Designing a minibinder against a VWA domain

How does a small protein grip a surface that is part bare backbone, part grease and part charge? This site, on a VWA domain-containing protein from a Chthoniobacterales bacterium, offers a strand edge flanked by helices bearing both nonpolar and charged side chains. All structures and outcomes here come from computation, with no affinity measured.

Target: MPLRSVPVQAALPLNDETYEPRNNTALLDAIGQTIDELGKSLAALPEKDRPGQVIVAILTDGLENASRRYAWTDVADRIKQQTAGYKWTFLFLGANQDAIATAAQLNIAAGNSASYVADAAGSAASHAAFSRKARALRRNSMGIASQEETADAAAPMATILQEEDGKQRKSR

Starting binder: MKYREVLVRFDPDSGTAIIVIVDDDDDPEPVDIKVTISPDTAVITVENDDNSQIFEPPLESGTFFFRIRLRR

In silico complex, binder last:
Amino acid sequence: MPLRSVPVQAALPLNDETYEPRNNTALLDAIGQTIDELGKSLAALPEKDRPGQVIVAILTDGLENASRRYAWTDVADRIKQQTAGYKWTFLFLGANQDAIATAAQLNIAAGNSASYVADAAGSAASHAAFSRKARALRRNSMGIASQEETADAAAPMATILQEEDGKQRKSR
Amino acid sequence: MKYREVLVRFDPDSGTAIIVIVDDDDDPEPVDIKVTISPDTAVITVENDDNSQIFEPPLESGTFFFRIRLRR
């Protein structure tokens, strides 16, 4: 719990703006709907109020199996458009698959993708790698990155993941 | 006002999460955003140098959406 007197203001997530429980989520539909909903929301803002950076991370330990609204090409085209036209960054961390090949099918650069091991240590490593990469990307974009963060912003995702995976397993 | 938004779609049945961070690029003192996903929830920790706040969706299977606006 916070010990300081100056909290960060937030819209609380519990039962806040949107809650949508579902028993199945199709990977392509989830990505496509996220891009479309966020893009519509941002397009409604005056240009001066639009964000300087959008980072979208996709973490999955399974293959696409249930999408009904978006095909692979629908999502890949959206990713290409947002990357090239609006400077969104897409990261892909996949288990039980060739993450570089899957990311290529989605138009996600190989340097922004990595395969993680589908066990507790690998999952923790994927979260740590995302957090580390996101911090570096955010601070680099804002012009306040340290030397290490500058390196992480440029490093392949697979390199960062490998380092974090080693940390999760080094107690042995 | 300046905002950061974090949106999380989390499907524990498929082990899939989509995490979106939306930033201003002129924020001189950004807070850290760390996301940890467990089998039954997504936890977002917002930290600066001296404190943290934790956001947690309801403990249910399914896809969860929430928005966190971070001021300064």

The 72-residue binder lays its second strand along the target's strand at Ile55, Ala57 and Leu59. Every swap is in the binder, and each mutant is compared with the working design, the best so far.

Do valine 31 to aspartate and arginine 72 to asparagine weaken binding?

Result: No, they are predicted to strengthen it, and both are kept. Binder loop residue 31 retains its backbone hydrogen bond to target Arg138 and adds a salt bridge. Position 72 has no steady contact either way, so the new charge pair is the likelier cause.

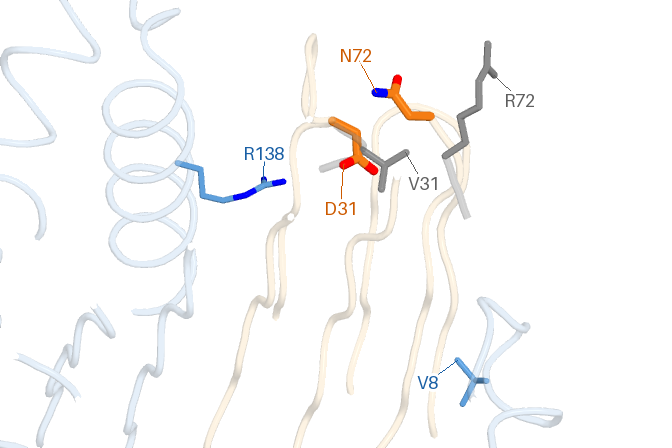
Valine 31 to aspartate and arginine 72 to asparagine, with target Val8 and Arg138; old side chains are gray, new ones orange and target residues blue. Dashes in these pictures mark polar contacts in a single prediction; the text counts only contacts that most of the models share.

How is binding affected by phenylalanine 55 to tyrosine and phenylalanine 66 to leucine?

Result: It isn't appreciably, by prediction, so the working design stands. Neither strand position holds the target before or after.

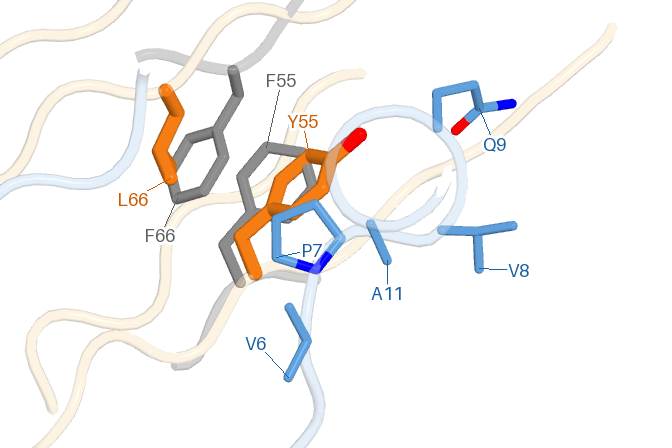
Phenylalanine 55 to tyrosine and phenylalanine 66 to leucine, with target Val6, Pro7 and Val8.

Would you expect isoleucine 19 to valine, phenylalanine 55 to asparagine and phenylalanine 64 to tyrosine to help the binder engage?

Result: No, they should hinder engagement. Binder Val19 still pairs with target Ala57 and touches Phe130, but binder Ile21 loses Phe130. Thinner nonpolar packing may be responsible, though the other swaps, which make little contact, could disturb the fold.

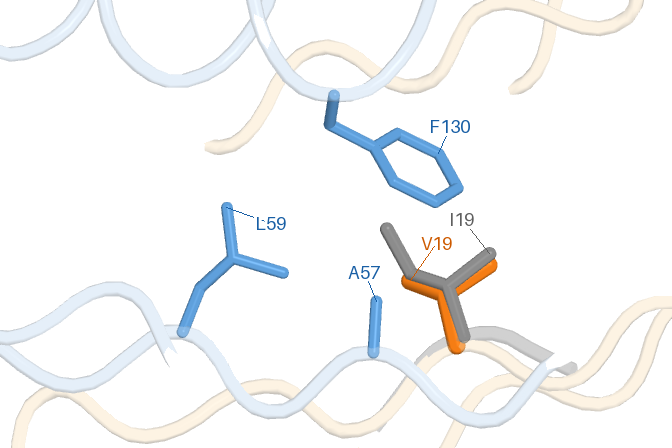
Isoleucine 19 to valine, with target Ala57, Leu59 and Phe130.

Is binding gained or reduced with aspartate 23 to glutamine, aspartate 25 to leucine, aspartate 32 to tyrosine and threonine 63 to isoleucine?

Result: Reduced, in the model. Binder positions 23 and 32 give up salt bridges to target Arg138 and Arg135, and the pose shifts. Binder Leu25 touches more of the target, but apparently cannot repay the lost charge pairing.

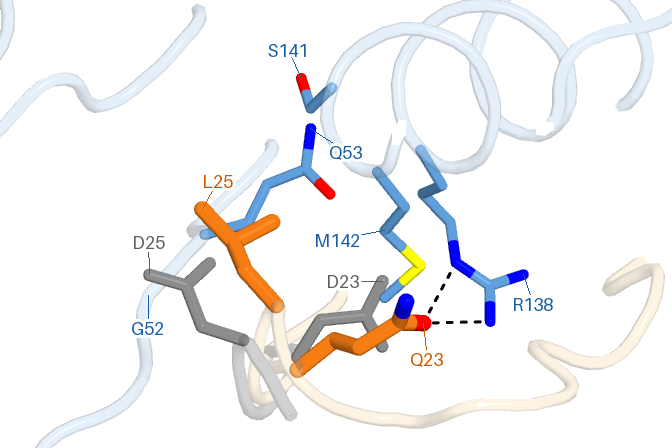
Aspartate 23 to glutamine and aspartate 25 to leucine, with target Gly52, Gln53 and Arg138.

Do glutamate 5 to valine, isoleucine 37 to arginine and phenylalanine 66 to tyrosine weaken binding?

Result: Yes, they are predicted to. The binder shifts, and its third strand rests Arg37 on target Ser123 and His127, where isoleucine only brushed His127. The other two positions make no steady contact, leaving the decline unexplained.

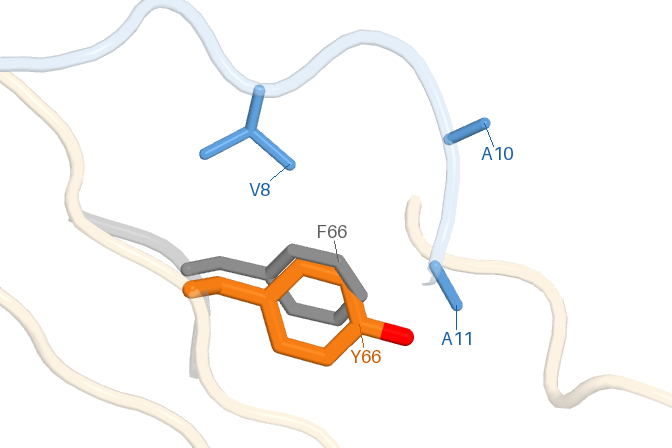
Phenylalanine 66 to tyrosine, with target Val8, Ala10 and Ala11.

How is binding affected by serine 14 to threonine, threonine 36 to lysine, glutamine 53 to arginine and glutamate 56 to arginine?

Result: Hardly at all, by prediction, and none is kept. Binder positions 14, 36 and 53 loosen their hold on target Thr25, His127 and Pro7, respectively. A new backbone hydrogen bond from binder Thr63 to target Arg22 may compensate in the shifted pose.

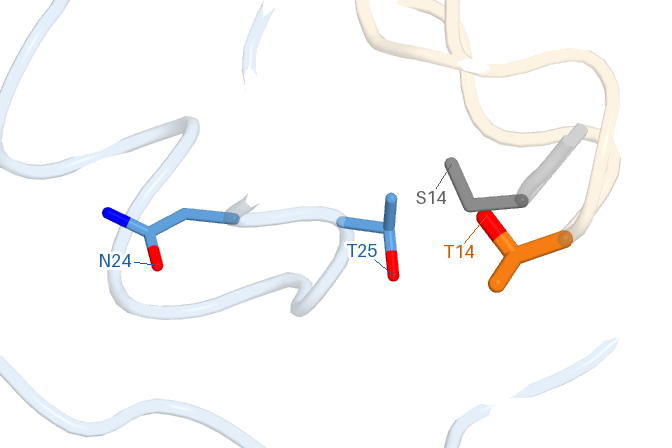
Serine 14 to threonine, with target Asn24 and Thr25.

Would you expect glutamate 29 to arginine, phenylalanine 55 to tyrosine and phenylalanine 65 to tryptophan to help?

Result: No, predicted engagement seems unaffected, and the working design stays. Binder position 65, in the sixth strand, leaves target Leu14 and Tyr19 and merely grazes Glu37, suggesting that its aromatic packing is dispensable.

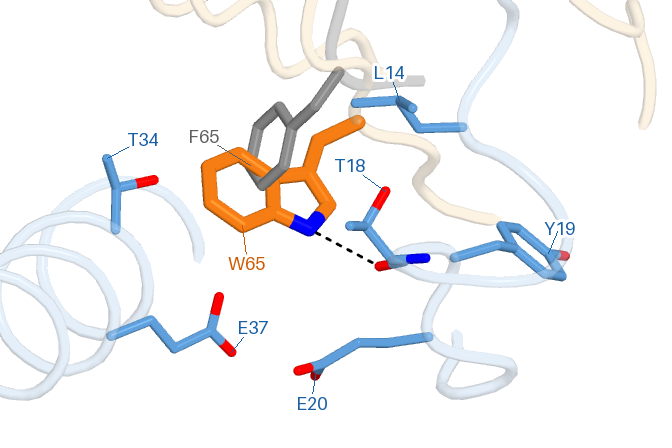
Phenylalanine 65 to tryptophan, with target Leu14, Tyr19 and Glu37.

Is binding gained or reduced with valine 22 to leucine, aspartate 25 to proline, phenylalanine 65 to valine and arginine 71 to serine?

Result: Gained, in the model, and all four carry forward. Binder Leu22 adds target Val54 to its contacts with Leu38 and Pro51, plausibly filling a nonpolar patch better. Binder Pro25 reaches beyond target Gly52 to Arg50 and Pro51. As the pose shifts, binder Val65 is left without steady contact, while Glu29 forms a salt bridge with target Arg139. No single swap can take the credit.

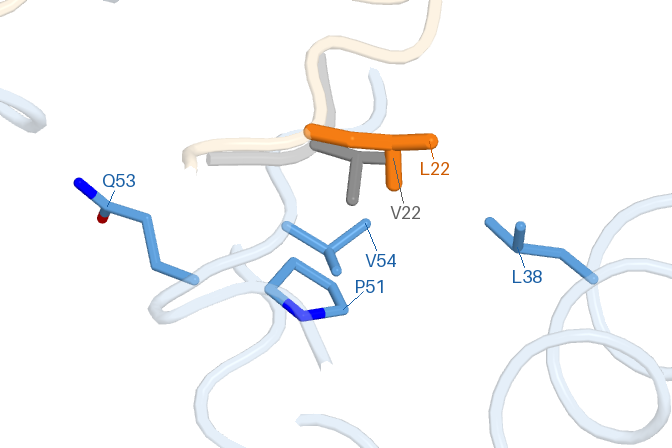
Valine 22 to leucine, with target Leu38, Pro51 and Val54.

Do isoleucine 19 to valine, aspartate 32 to glutamate, valine 35 to histidine and phenylalanine 55 to tryptophan weaken binding?

Result: Yes, and the predicted loss is large. Binder Glu32 keeps the charge but loses the salt bridge to target Arg135, so side-chain length may matter. Binder His35 brings a polar ring against target Phe130, and the shifted binder loses its bridge to Arg139 too. Val19 keeps isoleucine's contacts, though both mutants carrying it fare worse.

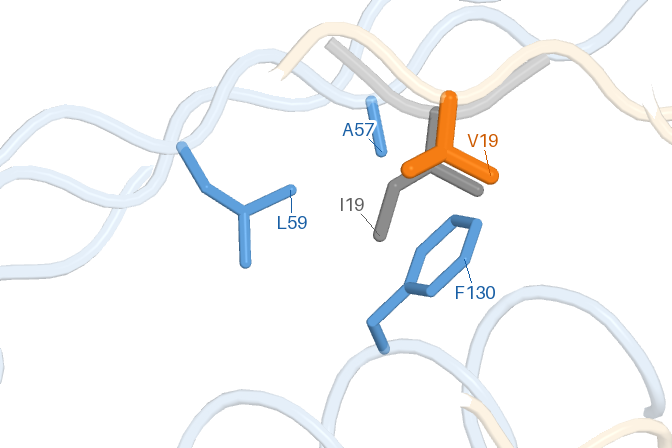
Isoleucine 19 to valine, with target Ala57, Leu59 and Phe130.

How is binding affected by proline 30 to aspartate, glutamine 53 to arginine and glycine 62 to glutamate?

Result: Negatively, by prediction. Binder Asp30 gains salt bridges to target Arg135 and Arg139, but forfeits proline's packing on Arg138, Arg139 and Met142 and its backbone hydrogen bond. The other swaps make no steady contact. A rigid, snug loop may be worth more here than extra charge pairs.

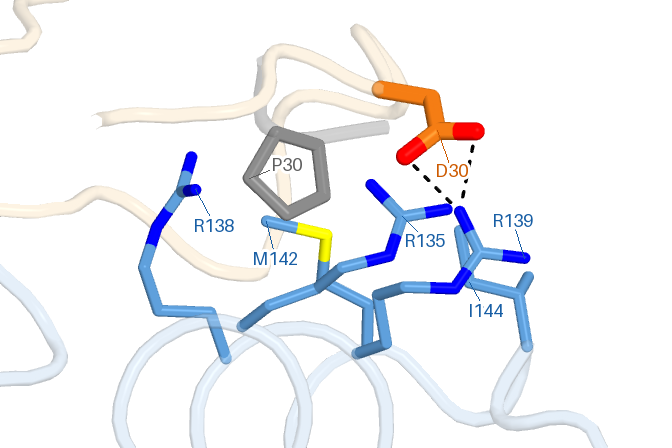
Proline 30 to aspartate, with target Arg135, Arg139 and Met142.

Would you expect leucine 7 to glutamate and proline 28 to valine to help?

Result: No, they should hinder engagement. Binder position 7 loses its light touch on target Leu38, a poor neighbour for a charge, while position 28 still grazes Ile144. The pose shifts, pulling binder Arg9 off target Ala30 and Gln33, which may be the greater cost.

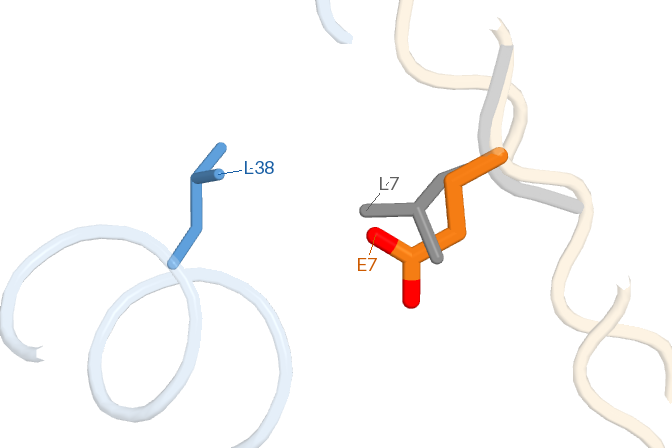
Leucine 7 to glutamate, with target Leu38.

Is binding gained or reduced with threonine 16 to lysine, aspartate 23 to tryptophan, proline 39 to lysine and threonine 63 to tyrosine?

Result: Sharply reduced, in the model. Binder Lys16 loses threonine's hydrogen bond to target Thr60. Bulky binder Trp23 reaches target Ile55 but gives up the hydrogen bonds to Gln53 and the salt bridge to Arg138. Both ends of the pairing strand lose polar anchors, probably explaining the drop.

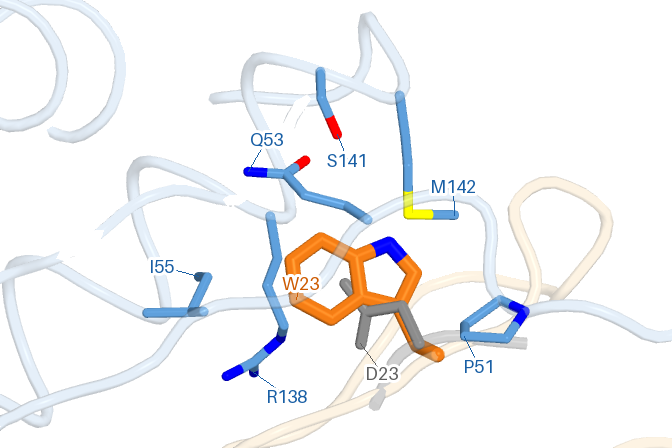
Aspartate 23 to tryptophan, with target Gln53, Ile55 and Arg138.

Do aspartate 31 to glutamine and serine 61 to tryptophan weaken binding?

Result: Yes, they are expected to. Binder Gln31 keeps the backbone hydrogen bond to target Arg138 but cannot form the salt bridge, and position 61 has no steady contact. This mirrors the first mutant, again suggesting that the charge helps.

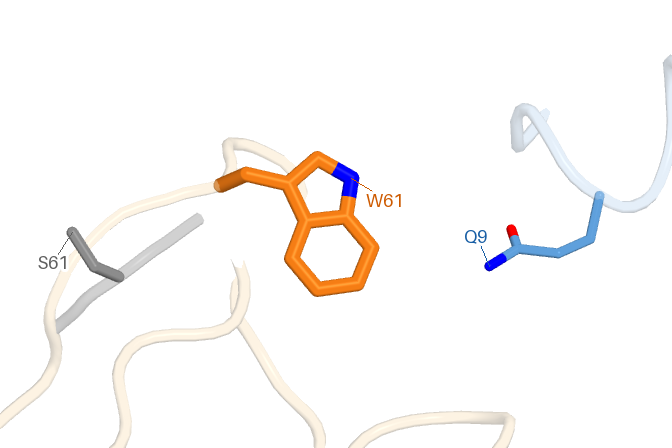
Serine 61 to tryptophan, with target Gln9 and the old binder overlaid on the new pose.

How is binding affected by aspartate 11 to alanine, proline 30 to serine, valine 65 to leucine and arginine 69 to lysine?

Result: Negatively, by prediction. Binder Ser30 retains only target Met142, and neighbouring binder Glu29 loses Arg139. Binder Ala11 gains target Thr25, apparently to little benefit. Both mutants lacking Pro30 lose loop packing, hinting that its ring organizes this region.

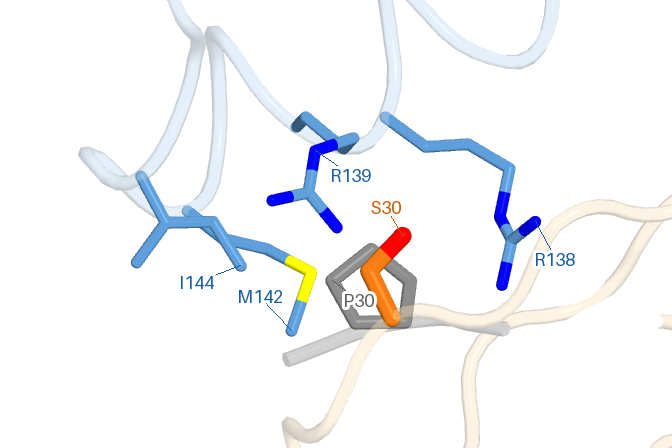
Proline 30 to serine, with target Arg138, Arg139 and Met142.

Would you expect arginine 4 to glutamate, glutamate 29 to isoleucine and phenylalanine 66 to leucine to help?

Result: Yes, they should help, and all three are kept. In the binder's first strand, position 4 trades a like-charge encounter with target Arg138 for a salt bridge, the likeliest source of the gain. The pose shifts, bringing binder Lys2 onto target Asp49. Binder Ile29 gives up the bridge to target Arg139, which therefore seems expendable, and Leu66 makes no steady contact.

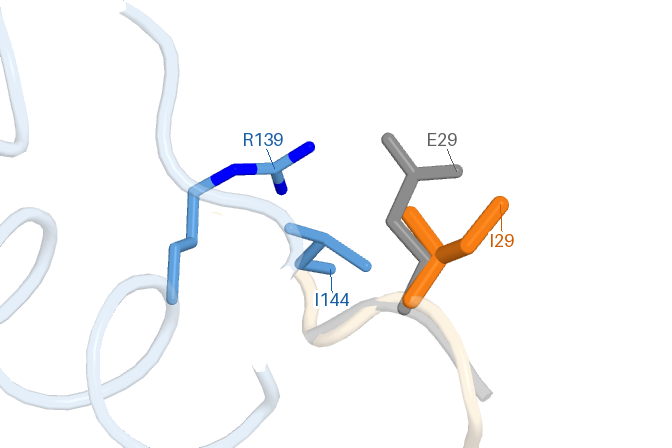
Glutamate 29 to isoleucine, with target Arg139 and Ile144.

Is binding gained or reduced with arginine 9 to tyrosine, lysine 34 to alanine and phenylalanine 55 to leucine?

Result: Greatly reduced, in the model. Binder Arg9 lay against target Ala30 and hydrogen-bonded to Gln33, whereas tyrosine only skims Thr34. Binder Ala34 nearly loses target Ser131. The long side chains probably steadied the binder on both flanking helices, and the pose shifts without them.

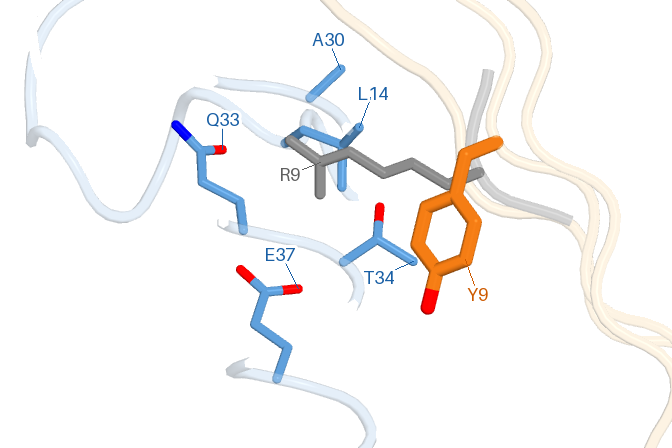
Arginine 9 to tyrosine, with target Ala30, Gln33 and Thr34.

Do glutamine 53 to arginine, proline 57 to lysine and leucine 70 to tyrosine weaken binding?

Result: Yes, severely, by prediction. None of these positions holds the target before or after, yet the pose shifts, and binder Lys2 and Ile19 lose target Asp49 and Leu59. Direct contacts offer no clear explanation; the binder's fold may be disturbed.

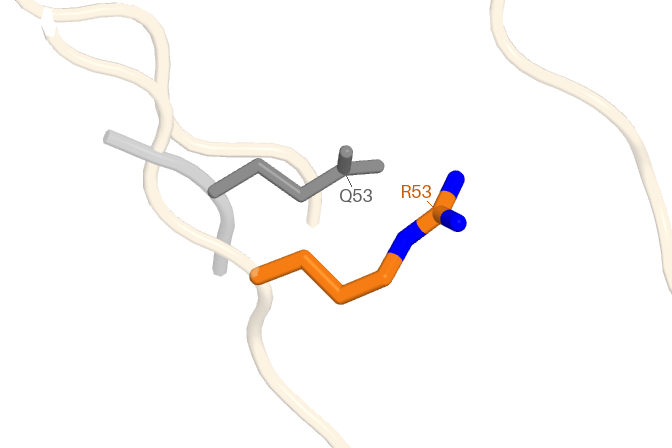
Glutamine 53 to arginine, with the old binder overlaid on the new pose and no target residue close enough to draw.

The best design is the working design that gained Glu4, Ile29 and Leu66 on top of Leu22, Pro25, Asp31, Val65, Ser71 and Asn72. Its modelled interface is confident, and its predicted binding is far better than the starting binder's.

Final binder: MKYEEVLVRFDPDSGTAIIVILDDPDDPIPDDIKVTISPDTAVITVENDDNSQIFEPPLESGTFVLRIRLSN

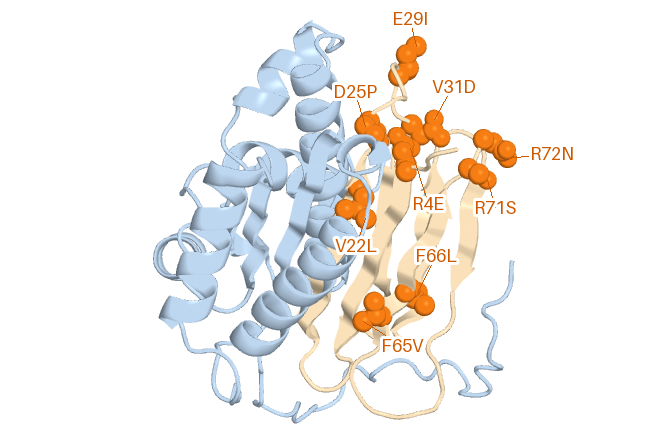
The final complex, with the target pale blue, the binder pale orange and side chains changed from the start as orange spheres.

What does this target want? The predictions favor a strand paired through binder Ala17, Ile19, Ile21 and Asp23, with Thr16 hydrogen-bonded to target Thr60. Its nonpolar side chains cover both faces: binder Ile18 and Leu22 meet target Ile31, Leu38 and Val54, while binder Ile19 and Ile21 meet target Phe130.

Around that core, they favor acids at binder positions 4, 23 and 31 near target Arg138, although Asp31 shows only its backbone bond in the final model, and aspartate at 32 for target Arg135. Binder prolines 25 and 30 suit the loop packing, and long Arg9 and Lys34 reach the helices.

They disfavor a positive charge facing target Arg138, neutral replacements for those acids, and trading binder Pro30 for extra salt bridges. Since the swaps come in groups, each preference is an inference, and even positions away from the interface call for care.